Reshaping a nanobody against a barnase inhibitor

The target was a barnase inhibitor from Gammaproteobacteria, or possibly one domain of it, with this sequence: MKHLGLDLRPGIVRLEDPLDADAVVERLAAAGFCAVRVDRAPVFDRETLMHALYQALQLPAWFGFNLDALADALAALEAINGRRWVLVFQDFTVLEDSDPELAETFCEIVDEACALPKAGLVAAVLLAGRT

Its site combined helices bearing alanines and acidic side chains with neighboring loops. The binder, a 116-residue nanobody, started as: EVKLVESGGGLVQPGGSLRLSCAASGSAISIYYVGWYRQTPGKQRDLVADIFIFGLIRYGDSVKGRFTISRDNTKNTVYLQMNSLKPEDTAVYYCYGEDSSGNEYWGQGTQVTVSS

Folding the sequences together gives this model.
């Protein structure tokens, strides 16, 4: 019903319909973004969040695995061949339920990075989950 | 009103050192990203070094190992220590800043001349 592919707003984008994350990634890639699914395995705490982002964003081996390092890393992201990054979560409620303060802080970090004038990160798309 | 003011440029012999400063003044805002860029006549501004609010640092290939960028958030100041200077480092050096409200800031530039 609601469709993301029209205009992707900077920052956290929450979608209400039960969309498939892989389909959203494919649609965003076709629209010219570097889109990646973050929660290929469940993301429920700091360690799983940091490792998922490390892998999805191909962060350098010396990434610090903490929130300050993440804030700088997201702000420093560069477009690949003109394609800016979009993060996609199939079910962000897993993190919100298990660590709500971390989830809130992550969203703030994303919003700040996306608001920079030359941001390489456009958005994090949070889907309603499949079920 | 936020202003970026560069200082510390000048004339120096090859192999010498200079320390540039970029001071932010105005209302209390966080300058999230600060970069030093340099420009020679007829060319685009090139990134020399940059630093993010939590200390992530990047250097251009031609200055790595010779220049050091640092940040003192209590003074709202970013420094560029330039060692082992070469004639190729001669340029106008600009301080550039970004905040998380989407604003960009450029300083007025400071001349660095490396010559015998």

Numbering runs sequentially along each chain, not by an antibody scheme. All structures and binding effects here were computed, not measured.

In the starting model, the binder's CDR2 loop lay against target residues D68 to E78, with the backbones of binder F54, G55 and L56 hydrogen-bonded to target D72. CDR3 met target E112 to P117, and binder Y32 in CDR1 spanned both patches.

The first variant carried A28→I, at a CDR1 alanine with no steady target contact. Predicted affinity fell far below that of the starting design, and the replacement was dropped. No reliable pose emerged, so contacts could not explain the loss.

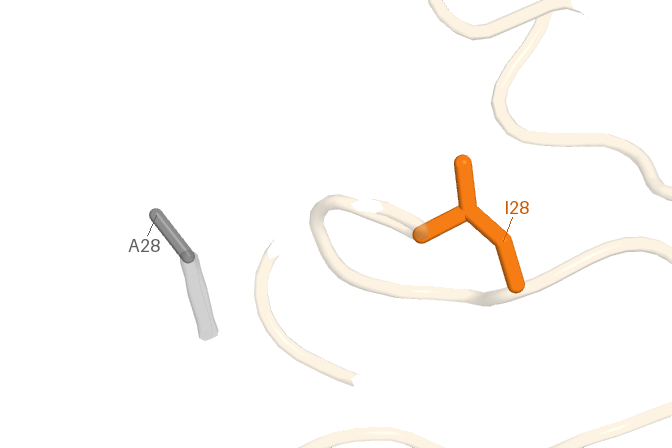
A28→I is laid onto the earlier pose, old side chain gray and new orange, with target residues, blue elsewhere, too distant to draw. Each close-up shows one of several predicted models, with close polar atoms joined by dashes; some don't hold up in repeat predictions, and the text doesn't count them.

Next came Y32→M + I53→R + S101→R. Binder Y32 had hydrogen-bonded to the target's A71 backbone and rested against A75 and L116, while I53 in CDR2 grazed target D72 and S101 in CDR3 grazed target A115. Together, the replacements shifted predicted binding favorably, and all were kept. M32 retained only target L116, R101 made no steady contact, and R53 formed a backbone hydrogen bond to target D72 and a salt bridge with target E112. A positive charge plausibly suited this acidic surface, though no replacement was tested alone.

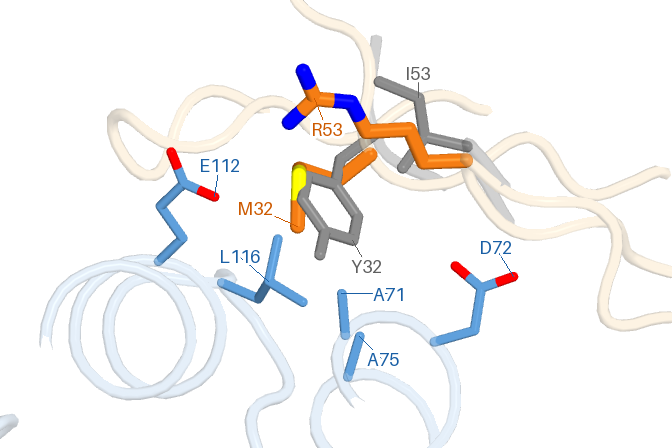
Y32→M + I53→R is shown with target A71, D72, A75, E112 and L116.

E98→F replaced a CDR3 glutamate that lay against target P117. When modeled, it appeared to leave binding about the same, so E98 stayed. The phenylalanine touched target L116 as well as P117, suggesting that this nonpolar patch had room for a ring but offered little net reward.

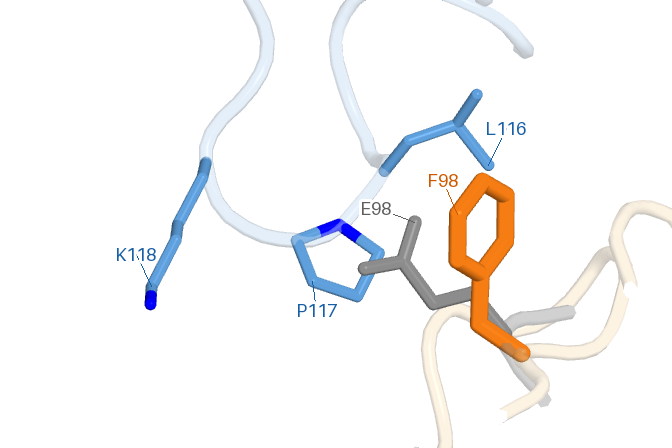
E98→F is shown with target L116, P117 and K118.

F54→S removed a CDR2 ring that had rested on target D68, A71 and D72. The computed consequence was much worse binding, and the variant was discarded. It could not be placed reliably on the target. Serine was probably too small to cover the helix as phenylalanine had.

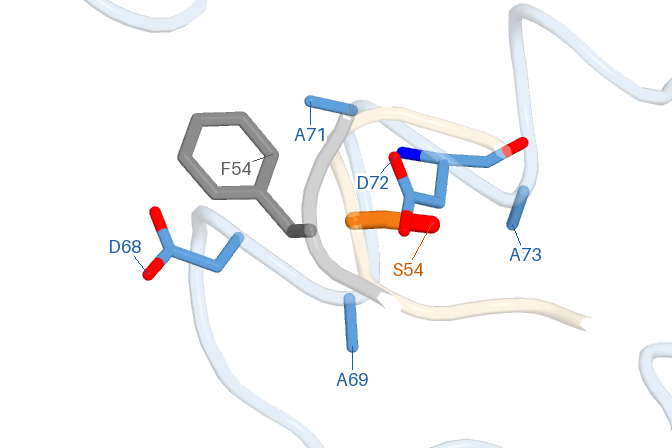
F54→S is laid onto the earlier pose near target D68, A71 and D72.

I29→S changed a CDR1 residue with no lasting target contact. In this variant, predicted recognition of the target was better, and it became the best design so far. S29 made no lasting contact either, so contacts did not explain the gain. An effect on loop shape was one possibility.

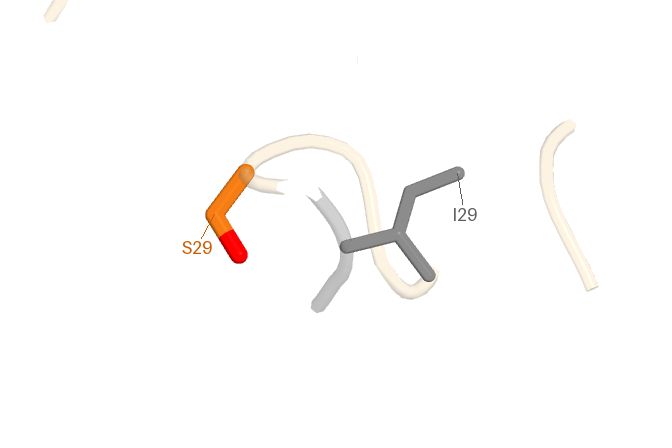
I29→S is shown with no target residue near enough to draw.

F54→L exchanged the ring over target D68, A71 and D72 for a branched aliphatic side chain. Predicted affinity declined steeply from the best design so far, and F54 was retained. Again no dependable pose was found. Hydrophobicity alone seemed insufficient, perhaps because leucine lacks a broad, flat face.

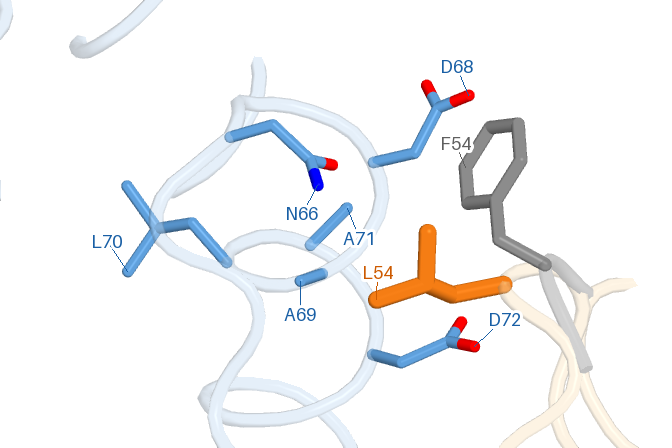
F54→L is laid onto the earlier pose near target D68, A71 and D72.

F54→Y + D99→M + S100→F altered the same ring along with two CDR3 residues. Binder D99 had brushed target A115, L116 and P117, and S100 had leaned on target E112. Placed in the best design so far, the set shifted modeled binding sharply for the worse and was dropped. Y54 and F100 preserved the old contacts, M99 brushed only target L116, and binder R58 lost a hydrogen bond to the target's A76 backbone. That loss may have mattered, but the added tyrosine hydroxyl could not be judged apart from the CDR3 changes.

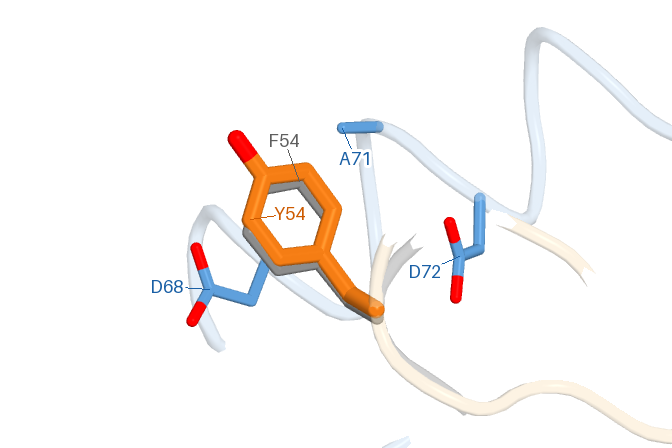
F54→Y is shown with target D68, A71 and D72.

R58→A shortened the CDR2 arginine that bonded to the target's A76 backbone and formed a salt bridge with target E78. In the model it appeared to impair binding severely, so R58 remained. Alanine made no steady contact, presumably lacking both the reach and the charge.

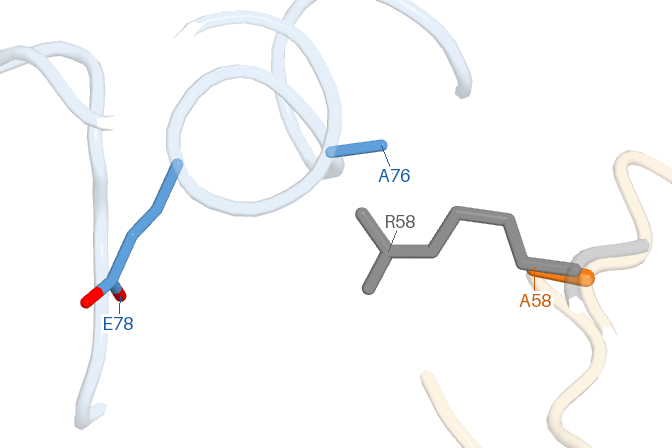
R58→A is shown with target A76 and E78.

Y33→N replaced a CDR1 tyrosine that had no consistent contact with the target. Computed binding improved, and the replacement was carried forward. N33 only grazed target L116, but binder Y37 in the framework now met target K118, and binder L56 and R58 settled against target A76. A backbone hydrogen bond between binder G102 and target A115 was lost. The smaller side chain may have let the surrounding interface sit more snugly.

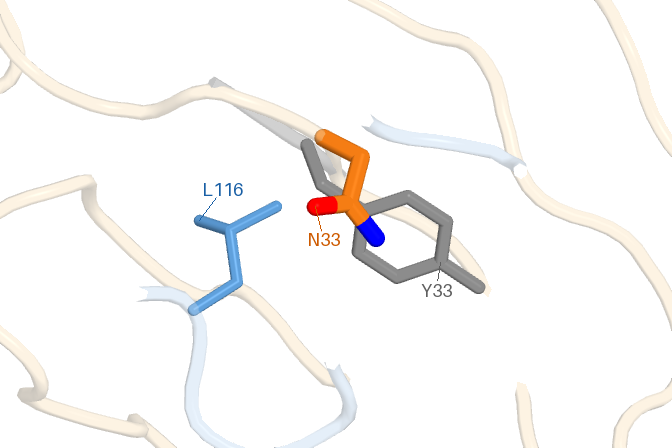
Y33→N is shown with target L116.

G102→W changed a CDR3 glycine that lightly touched target A115 and P117. Predicted recognition was far poorer in this variant, and glycine was kept. No trustworthy pose resulted. Tryptophan may have been too bulky, or the loop may have needed backbone angles that favor glycine.

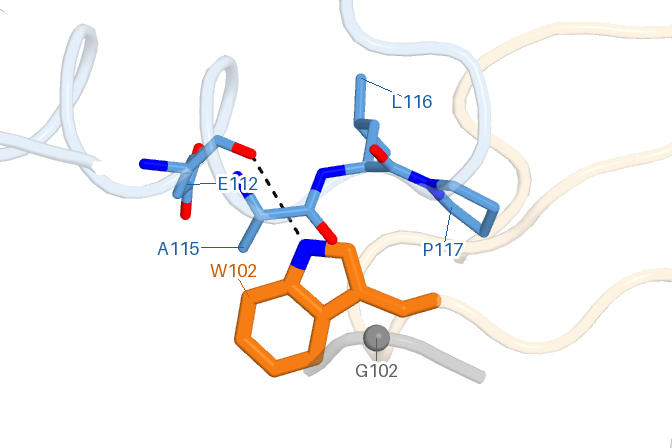
G102→W is shown with target E112, A115, L116 and P117.

R53→N + E98→L + D99→L involved both CDR2 and CDR3. Binder R53 had engaged target D72 and E112, and D99 had skimmed target A115 to P117. Binder E98 by now lay against target L116 and P117 and hydrogen-bonded to the K118 backbone. Expected affinity dropped far below the best design so far, and none was adopted. The binder took a different pose, with N53 hydrogen-bonded to target D72, L98 against target L116, and L99 without steady contact. Losing the links to target E112 and K118 could have contributed, but the effects could not be separated.

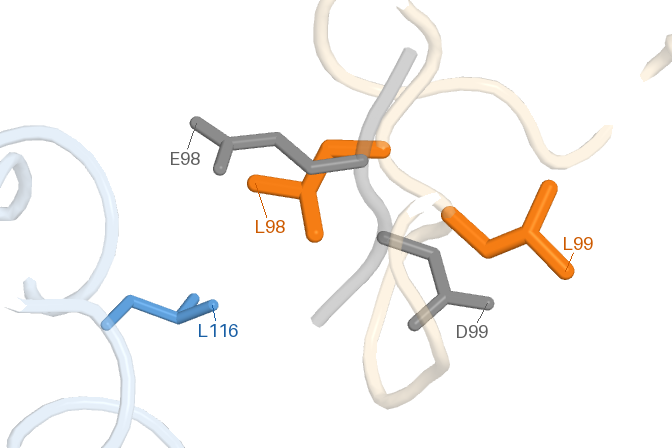
E98→L + D99→L is shown near target L116, with the old binder laid onto the new pose.

F54→P changed the residue whose ring covered target D68, A71 and D72 and whose backbone bonded to D72. It moved predicted binding in a strongly unfavorable direction and was set aside. The model found no convincing placement. Proline has neither an aromatic face nor a backbone NH, so both interactions probably suffered.

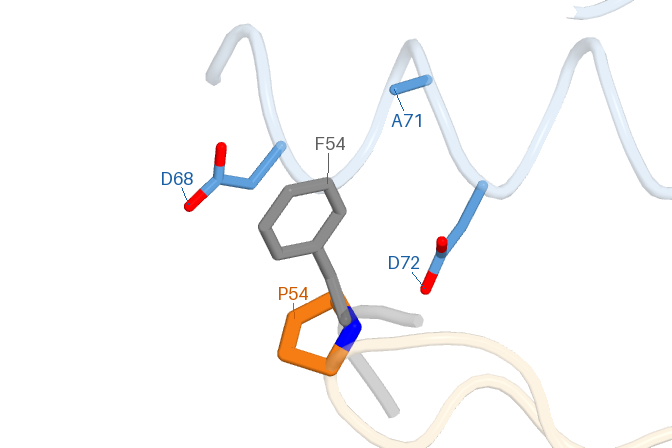
F54→P is laid onto the earlier pose near target D68, A71 and D72.

R58→H replaced the arginine that held target A76 and E78. As modeled, it weakened binding greatly, and arginine stayed. Histidine lay against target A76, A79 and I80 but made neither of arginine's polar links. Elsewhere, binder E104 gained a salt bridge with target K118, while binder L56 and W106 lost contact with target A76 and K118, respectively. As with alanine, a shorter, largely uncharged side chain seemed unable to stand in.

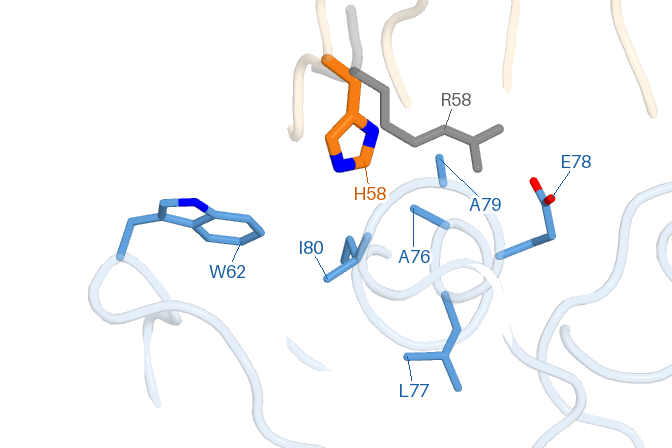
R58→H is shown with target A76, E78, A79 and I80.

L56→P + Y96→F + S100→T followed. Binder L56 in CDR2 had touched target D72 and A76 and bonded to D72 through its backbone. In CDR3, Y96 had met target K118 and S100 target E112. Computed binding worsened drastically, and the set was rejected. No pose could be trusted. Proline would remove the backbone NH available to target D72, a plausible cause that this variant did not isolate.

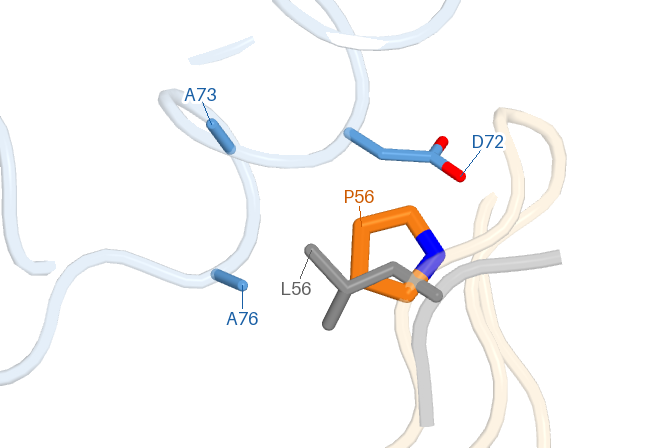
L56→P is laid onto the earlier pose near target D72, A73 and A76.

E98→I replaced the glutamate that touched target L116 and P117 and bonded to the K118 backbone. Predicted recognition was much poorer, so E98 was retained. Isoleucine kept the nonpolar contacts but not the hydrogen bond. Binder Y37 also parted from target K118, L56 left target A76, and R58 lost its bond to that alanine. Phenylalanine may have been tolerated earlier because E98 had not yet formed its bond, or because a ring fitted better than a β-branched side chain.

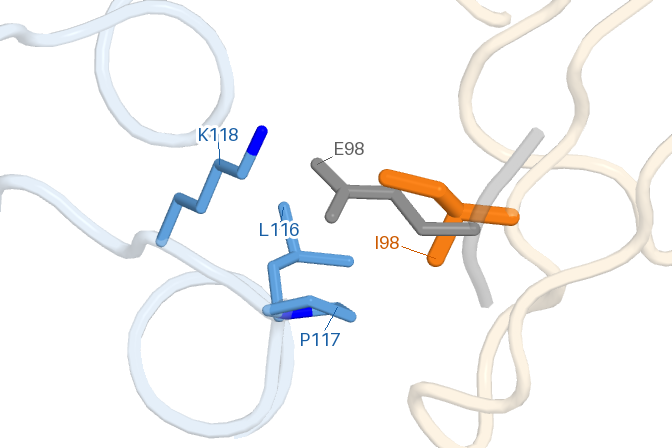
E98→I is shown with target L116, P117 and K118.

The best design overall carried I29→S + Y32→M + Y33→N + I53→R + S101→R. It had a confidently modeled interface and was predicted to bind far better than the start. Its sequence was: EVKLVESGGGLVQPGGSLRLSCAASGSASSIMNVGWYRQTPGKQRDLVADIFRFGLIRYGDSVKGRFTISRDNTKNTVYLQMNSLKPEDTAVYYCYGEDSRGNEYWGQGTQVTVSS

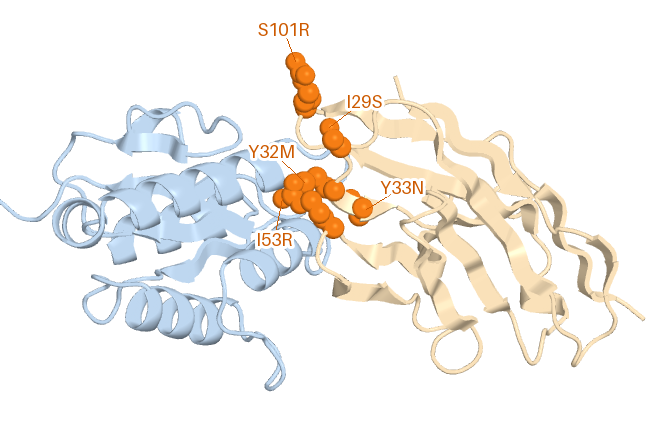
The final complex is shown with the target pale blue, the binder pale orange and the changed side chains as orange spheres.

Against this target, the predictions favored a CDR2 that offered backbone hydrogen bonds from positions 53 to 56 to target D72, with binder F52 and L56 against the helix. They preferred phenylalanine at binder position 54 and arginine at 58, reaching target A76 and E78. Binder R53 beside target E112 and M32 beside target L116 were favored as part of a group. Around target L116 to K118, the preferred arrangement was a hydrogen-bonding glutamate at binder position 98, with binder Y37, Y96 and W106 against the lysine. Small polar residues suited binder positions 29 and 33. The predictions argued against added bulk at binder positions 28 and 102, nonaromatic residues at 54, shorter side chains at 58, isoleucine at 98 and, less certainly, proline at 56.